Redesigning a minibinder against a Nocardiopsis acetyltransferase

Our target is a GNAT superfamily N-acetyltransferase from Nocardiopsis.

Target sequence: MTTETRLTVRKALPTDAAAIAALAERDDPAAAETGETLRSRVAALVGDPSAITLVATEQEVVRGYLVGGTARSTVRPGEGQVARIEEFAVDDPHDWWPVGSALIEEARSRLRAAGAVRLIVTTSARDPAKQAFLWRCGLTLVTEAYQEELR

Starting minibinder: SSRREALADLIYDLAVDPPEDLEDFLDAFFAEFRRRGGRDPEAAFEKVLRENPEKERPLEEFAERL

Predicted starting complex, target first:
Amino acid sequence: MTTETRLTVRKALPTDAAAIAALAERDDPAAAETGETLRSRVAALVGDPSAITLVATEQEVVRGYLVGGTARSTVRPGEGQVARIEEFAVDDPHDWWPVGSALIEEARSRLRAAGAVRLIVTTSARDPAKQAFLWRCGLTLVTEAYQEELR
Amino acid sequence: SSRREALADLIYDLAVDPPEDLEDFLDAFFAEFRRRGGRDPEAAFEKVLRENPEKERPLEEFAERL
């Protein structure tokens, strides 16, 4: 029997699109975008050089993913860039700490190298495992968003 | 602080697989924590526990299994 399995974090490849789409669908099952439409969007995202899409794999199985990117601050020119992670999911909420930590550490490294001086991670108000994970990582709440459907 | 870290560990363990009898407590904790702007988690926890004293033993039992 092999010893403990080690996670590898790397940039996503087009062949990861189905696994990423499955994770995204589980993370937000109420989302309108599912199936082949979601797979196509993920494949396009993976090929987009303006985004940093990472996967964490264990024996070539995708265990989690995130999508990050940077934008310049328009409020204080010269302050550097703000990094945003707007998609971030793991396959098993019990493994947020090991899988999510590996992903966010690599994301921090790459986004800092790209010039980011601040990191913002968004999450659903209805995802307590992710919220608890982010808090344990040292992130603090900075915004809330409320929605209303209009007719 | 080590108290804050211990609380973060407990809340993390609860959040990843909450027992049914503690789901409402967890929701109430995060609602209070958010109302405080993501600050003072110990005070948020103490307030929610004070408002739900019947949850003290289930929480103690959960913590003992960790």
């Amino acid at each position: 029997m092999t010893t403990e399995t080690r996670l590898t974090v790397r940039k996503a490849l087009p062949t990861d699109a189905a696994a990423i789409a499955a994770l995204a669908e589980r993370d937000d099952p109420a989302a309108a975008e599912t199936g082949e439409t979601l797979r196509s969007r993920v494949a396009a995202l993976v090929g987009d050089p303006s985004a940093i899409t990472l996967v964490a794999t264990e024996q070539e199985v995708v265990r989690g993913y995130l999508v990050g990117g940077t934008a310049r601050s328009t409020v204080r020119p010269g302050e550097g860039q703000v990094a945003r992670i707007e998609e971030f999911a793991v396959d098993d909420p019990h493994d947020w700490w090991p899988v999510g930590s590996a992903l966010i550490e690599e994301a921090r490294s790459r986004l800092r190298a790209a010039g980011a001086v601040r990191l913002i991670v968004t999450t659903s108000a209805r995802d307590p495992a992710k919220q608890a994970f982010l808090w344990r990582c040292g992130l603090t709440l900075v915004t809330e968003a409320y929605q209303e459907e209009l007719r | 602080s080590s108290r804050r870290e211990a609380l973060a560990d407990l809340i993390y363990d609860l959040a990843v697989d909450p027992p049914e009898d503690l789901e409402d407590f967890l929701d109430a904790f995060f609602a209070e924590f958010r109302r405080r702007g993501g600050r003072d988690p110990e005070a948020a926890f103490e307030k929610v526990l004070r408002e739900n004293p019947e949850k003290e033993r289930p929480l103690e039992e959960f913590a003992e299994r960790l």

Every structure and every change in binding here is a computer prediction, and none comes from a laboratory measurement.

Step 1. We begin by making the swaps A15S and P41V in the binder, and the result ranks lower. In the starting design, A15 in the first helix rests against the target's P128, while P41 in the third helix meets the target's W135. The variant cannot be placed reliably, so we can only suspect that a polar hydroxyl or the loss of the proline ring disturbs these nonpolar contacts. The starting sequence remains our working design.

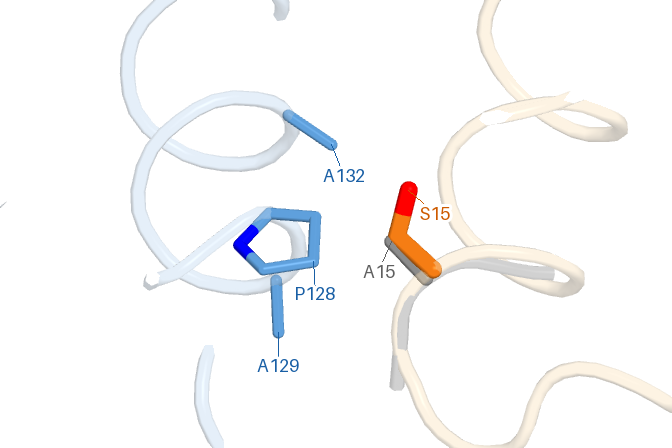
A15S is shown near the target's P128, A129 and A132, with the old side chain gray, the new one orange and target residues blue. Dashes in these pictures mark polar contacts in a single prediction; the discussion ignores those that don't recur across predictions.

Step 2. Pairing A15E with F33Y also ranks lower. The first swap puts a charge where a methyl group met the target's P128. The second adds a hydroxyl to a ring in the binder's second helix that lies against the target's W135. Either polar group could be costly to bury, but the prediction settles on no clear arrangement.

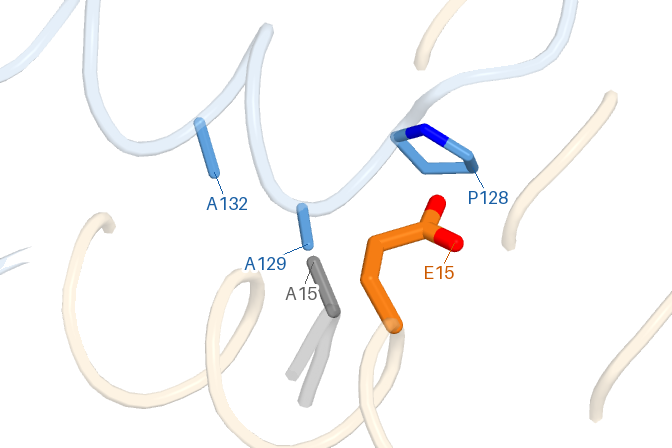
Here is A15E beside the target's P128, A129 and A132.

Step 3. With L26I and R34V, both in the second helix, the design ranks higher. Position 26 just grazes the target's P128 before and after. R34 had a hydrogen bond to the target's Q131; valine gives that up, keeps the contact with target L141 and adds E144. The binder's V16 also picks up the target's A129. A compact side chain may suit position 34, though we cannot divide the credit. Both swaps enter the working design.

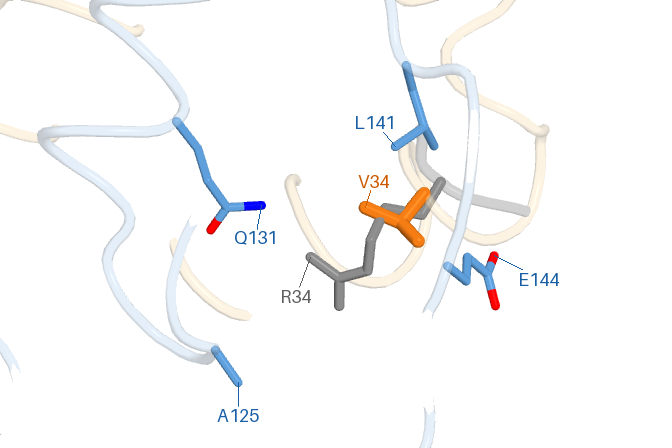
R34V appears among the target's A125, Q131, L141 and E144.

Step 4. Next come A15E and F30S, which rank far lower. In the working design, the F30 ring spreads across the target's P128, Q131, A132 and W135. Serine is too small to cover that surface, and glutamate brings a charge to the same neighborhood. That is a plausible explanation, although the variant has no dependable placement to confirm it.

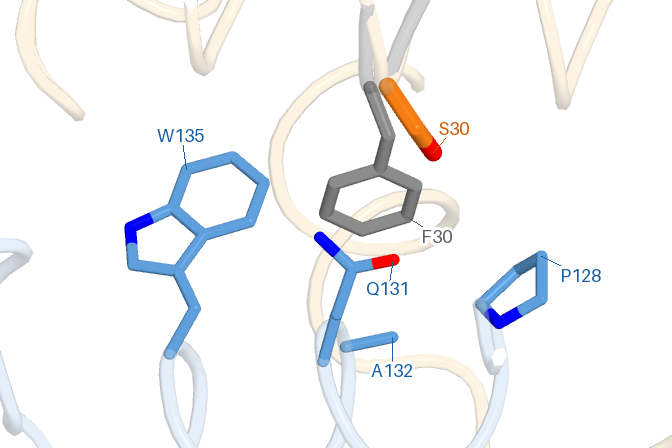
F30S is drawn with the target's P128, Q131, A132 and W135, with the variant laid onto the earlier design's pose.

Step 5. Now we try A8P with D27E, and the pair ranks higher. Proline in the first helix touches the target's W135, as alanine did. Position 27 loses its faint contact with the target's P128, and the binder's V34 slips away from the target's E144. These contacts do not explain the gain. We carry both swaps forward.

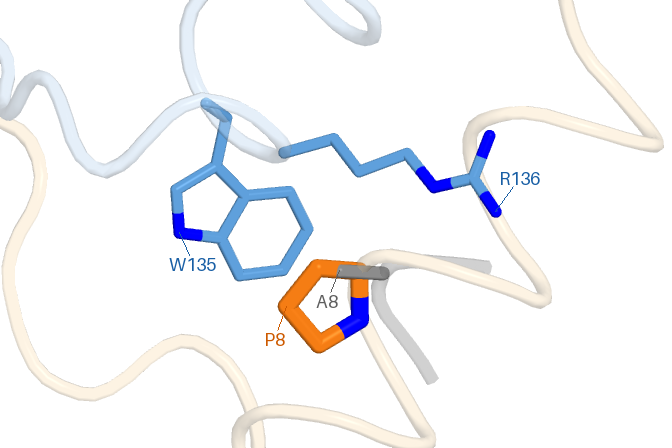
A8P sits beside the target's W135 and R136.

Step 6. The swaps P8R and D17S rank far higher. Arginine lies against both W135 and R136 of the target, where proline reached only W135. In the loop after the binder's first helix, S17 keeps the contact with the target's H94 and restores a hydrogen bond that D17 made at the start but had since lost. Target W135 also gains the binder's F30 and loses its L7. Longer reach, the hydrogen bond and relief from a helix-straining proline could all contribute. Both swaps join the working design.

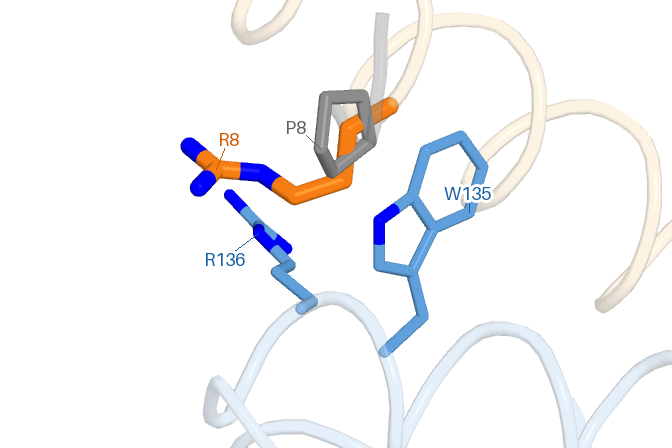
P8R is shown with the target's W135 and R136.

Step 7. When we make V16A and F33M, the design ranks far lower. V16 normally nestles among the target's P93, H94 and A129, and F33 meets the target's W135. The variant's position is uncertain, but alanine would fill less space and methionine lacks a flat aromatic face, so both patches may fit less closely. We keep the working design from step 6.

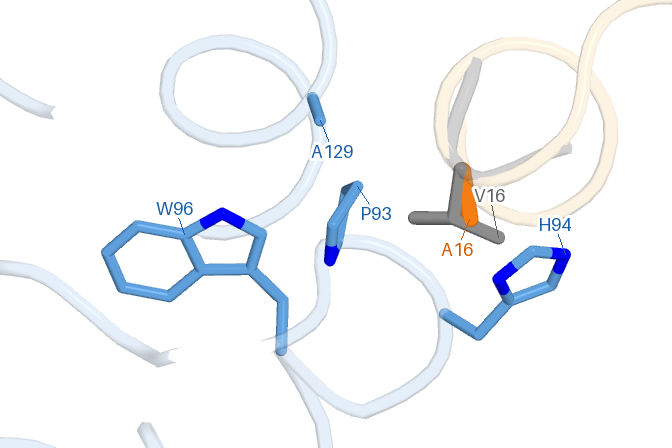
Around V16A we see the target's P93, H94, W96 and A129.

Step 8. A31Y together with G37V ranks lower. Position 31 makes no lasting contact with the target in either form. Valine at loop position 37 turns a glancing touch on the target's L141 into real packing against L141 and V142, while the binder's F30 loses the target's W135. So added contact need not help. Perhaps the loop needs glycine's flexibility, or the tyrosine carries a cost of its own.

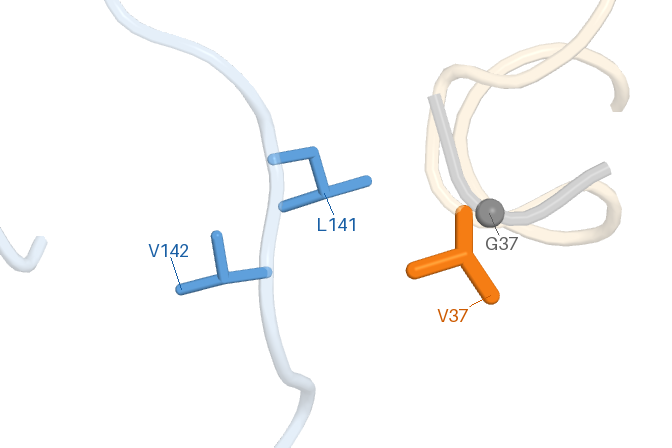
G37V appears next to the target's L141 and V142.

Step 9. Here the swaps are D9E and A15V, and the variant ranks far lower. D9 forms a salt bridge with the target's R136; the longer glutamate touches R136 but loses the bridge. Valine at 15 reaches the target's A132 as well as P128. Nearby, the binder's V16 trades contact with target P93 for a backbone hydrogen bond to H94, and the binder's S17 leaves H94 altogether. The extra bulk may be nudging this end of the helix out of place.

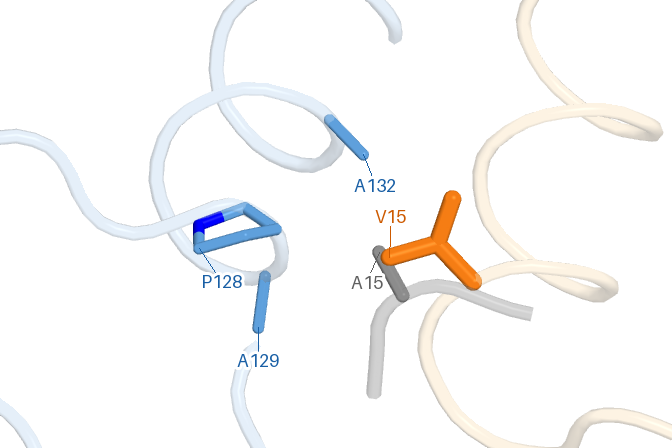
A15V is drawn against the target's P128, A129 and A132.

Step 10. A design carrying A15L and E27N ranks far lower, and its place on the target is unresolved. E27 only skims the target's R126 and P128, whereas A15 sits directly against P128. Crowding by leucine would fit the other results at position 15, though losing a negative charge near R126 might also matter.

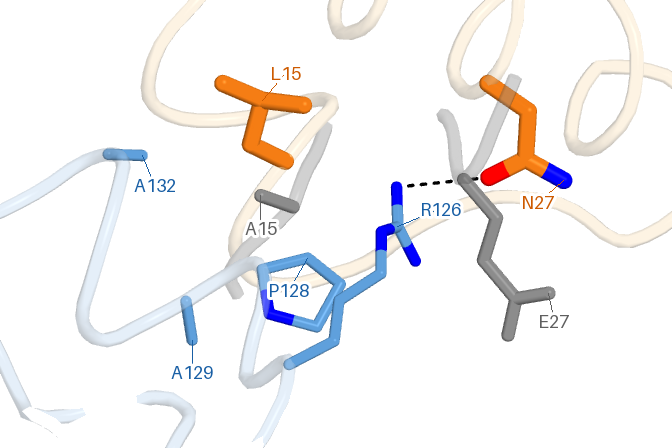
A15L and E27N are shown with the target's R126, P128, A129 and A132.

Step 11. We turn to V16R and V34E, which rank far lower. Both replace a compact nonpolar side chain with a longer, charged one. Arginine may not fit among the target's P93, H94 and A129, and glutamate could be repelled by the target's E144, which V34 touches along with L141. Without a trustworthy complex, both ideas remain inferences.

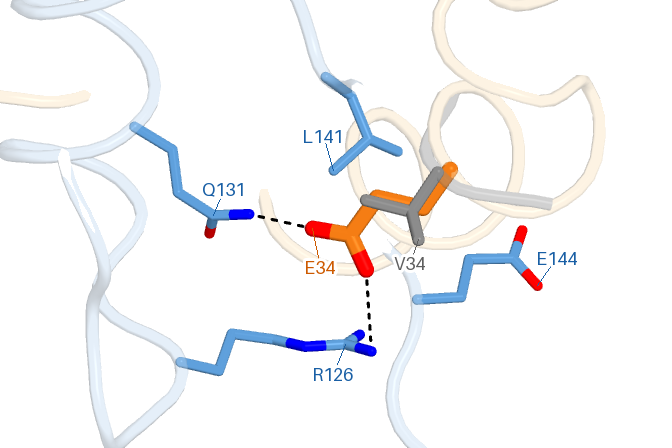
V34E is seen with the target's R126, Q131, L141 and E144.

Step 12. With R8K and I11L, the binder ranks lower. Lysine still meets the target's W135 and R136, and leucine still meets W135, so the contacts offer no clear reason. The finer shape of arginine's flat tip or isoleucine's branch may count.

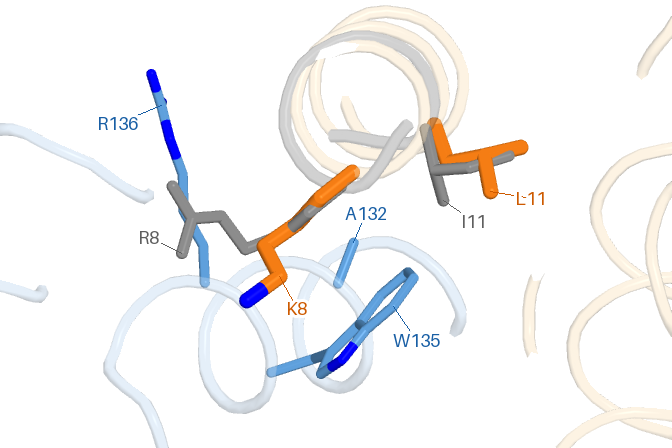
R8K and I11L appear alongside the target's A132, W135 and R136.

Step 13. Combining R8Y and V16R gives a design that ranks far lower and has no convincing placement. Tyrosine puts a rigid ring where a flexible chain lay along the target's W135 and R136. Arginine again displaces valine from the patch by the target's P93 and H94. That repetition casts suspicion on V16R, though it has a partner swap each time.

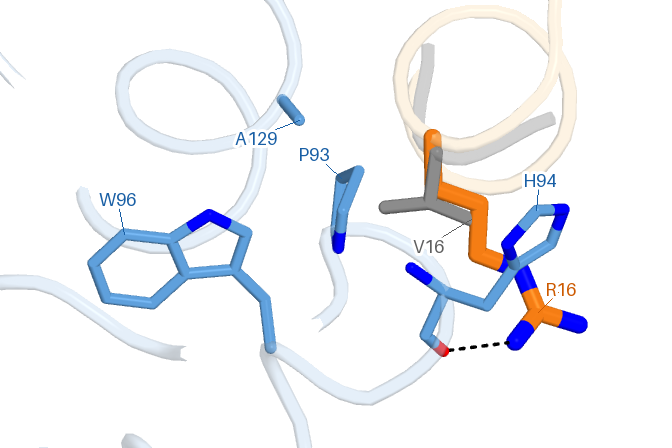
V16R is shown among the target's P93, H94, W96 and A129.

Step 14. R8W with F30L ranks far lower. The working design's R8 and F30 both touch the target's W135, and F30 also covers target P128, Q131 and A132. Tryptophan may be too bulky at one position and leucine too small at the other, but the modelled complex is too uncertain to show the new contacts.

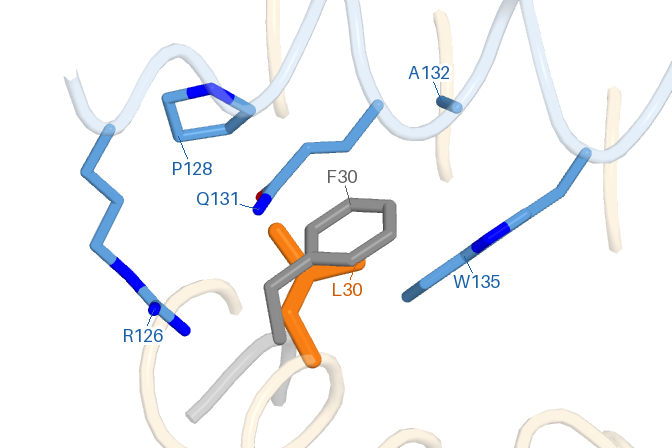
F30L is drawn with the target's R126, P128, Q131, A132 and W135.

Step 15. Now F30L comes with R8K, and the design ranks lower. Leucine holds on to the target's P128 but loses Q131, A132 and W135. Lysine keeps target W135 and loses R136, while the binder's L7 returns to W135. This variant differs from the previous one only at position 8, so the milder drop suggests that lysine is better tolerated there than tryptophan.

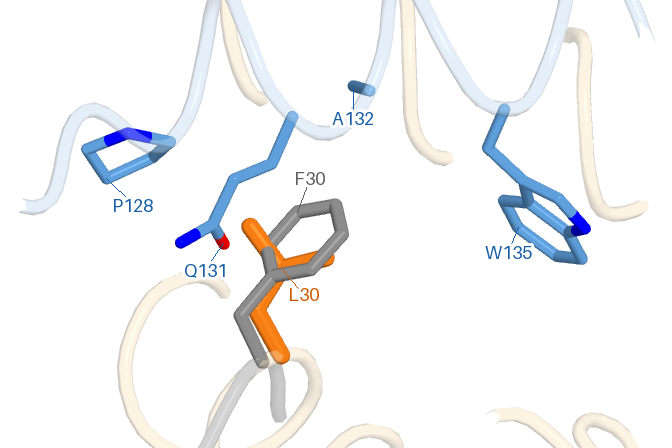
This view shows F30L by the target's P128, Q131, A132 and W135.

Step 16. Making Y12E and V34N leaves the design ranking far lower. Y12 lies among the target's W96, W97, A132, F133 and R136, and hydrogen bonds to the W97 backbone. Glutamate exchanges all that for a salt bridge to R136, which the binder's D9 then loses. N34 keeps target L141 and hydrogen bonds to Q131, but drops E144. The binder's E27 gains a salt bridge to target R126, while its V16 loses target A129 and its S17 loses the bond to target H94. The new polar links apparently cannot replace the aromatic packing.

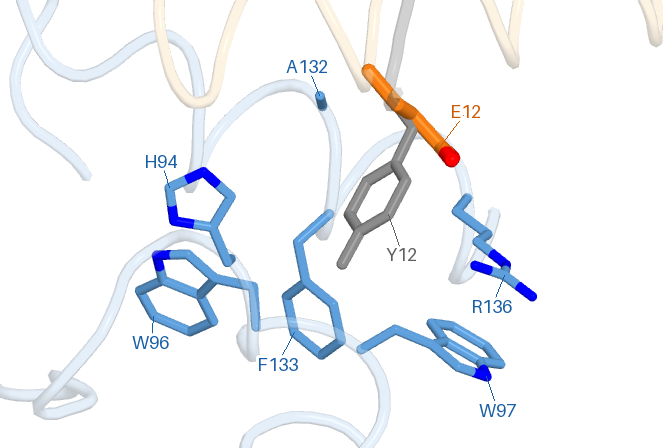
Y12E is surrounded by the target's H94, W96, W97, A132, F133 and R136.

Step 17. The neighboring swaps R8Y and D9N rank far lower. Both original residues engage the target's R136, R8 through packing and D9 through charge. Neutral asparagine cannot form a salt bridge, and a ring at position 8 may again fit poorly. No reliable arrangement emerges to separate these possibilities.

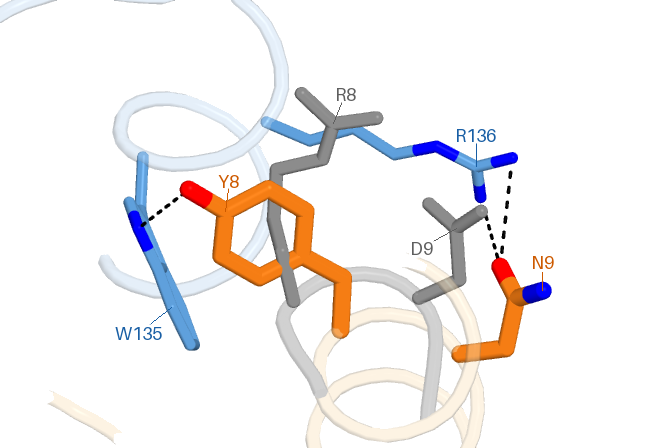
R8Y and D9N are shown near the target's W135 and R136.

Step 18. We try I11E and Y12L, and the result ranks far lower, with no well-defined position on the target. Glutamate introduces charge where isoleucine met the target's W135. Leucine lacks both the ring and the hydroxyl that tyrosine presents around the target's W96 and W97. Together they probably undermine the first helix's binding face.

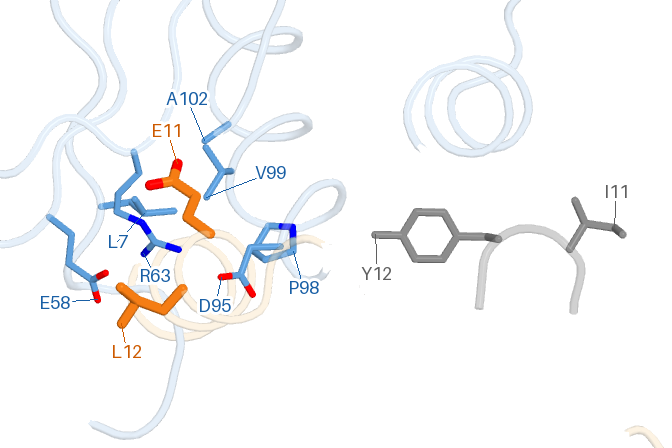
Y12L and I11E, with the variant laid onto the earlier design's pose, are drawn with target residues including D95, P98, V99 and A102.

Step 19. D9P paired with F33W ranks far lower. Proline touches the target's R136 without a salt bridge and may distort the helix. Tryptophan keeps the target's W135 and adds Q131. Around W135, the binder's F29 drops away, its L7 returns and its R8 gains a hydrogen bond to the target backbone. The binder's V16 exchanges target P93 for a backbone hydrogen bond to H94, against which its S17 no longer packs. The new contacts seem not to repay the losses.

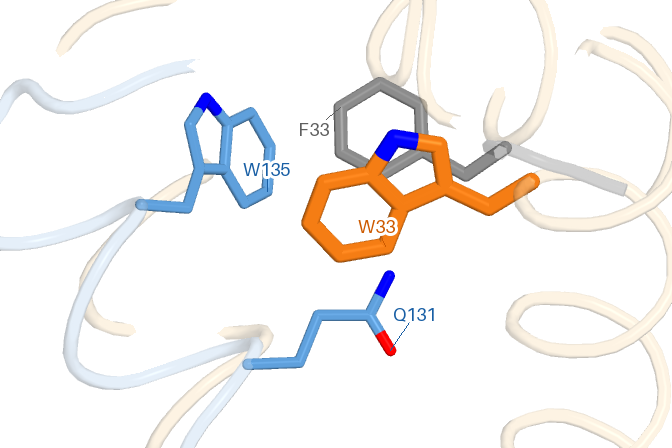
F33W appears with the target's Q131 and W135.

The best design overall is therefore the working design from step 6. It differs from the start by A8R, D17S, L26I, D27E and R34V, ranks far higher, and has a confidently predicted interface.

Final sequence: SSRREALRDLIYDLAVSPPEDLEDFIEAFFAEFVRRGGRDPEAAFEKVLRENPEKERPLEEFAERL

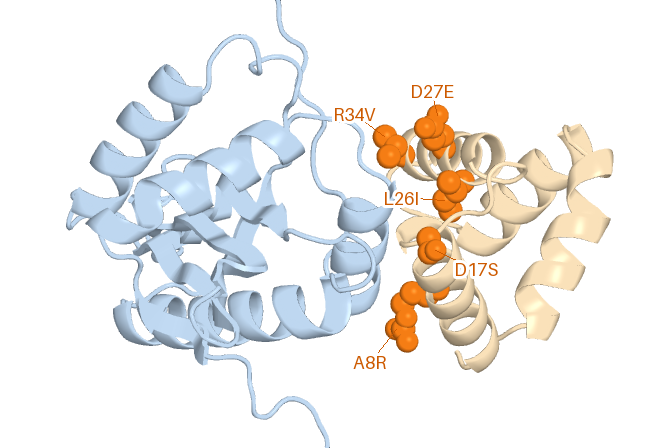
The whole final complex shows the target in pale blue, the binder in pale orange and the side chains that differ from the start as orange spheres.

So what does this target want from a binder? Since the swaps come in pairs, the lessons for single positions are inferences. The predictions favor a largely nonpolar cradle for the target's W135, built from the binder's I11, F29, F30, F33 and P41. They favor broad aromatic side chains at positions 12 and 30: tyrosine to pack by the target's W96, W97 and F133 and bond to the W97 backbone, and phenylalanine to span the target from P128 to W135.

Around that core, predicted binding is best with arginine at 8 lying along the target's W135 and R136, and aspartate at 9 pairing with R136. Compact residues complete the fit: alanine at 15 and isoleucine at 26 against target P128, valine at 16 by target P93, H94 and A129, serine at 17 bonding to H94, and valine at 34 by target L141 and E144.

The predictions argue against enlarging position 15, putting charge at 11, 12, 15 or 16, shrinking the rings at 12 and 30, replacing F33, or placing an aromatic ring at 8. They also disfavor giving up the salt bridge from D9, even when new contacts appear elsewhere.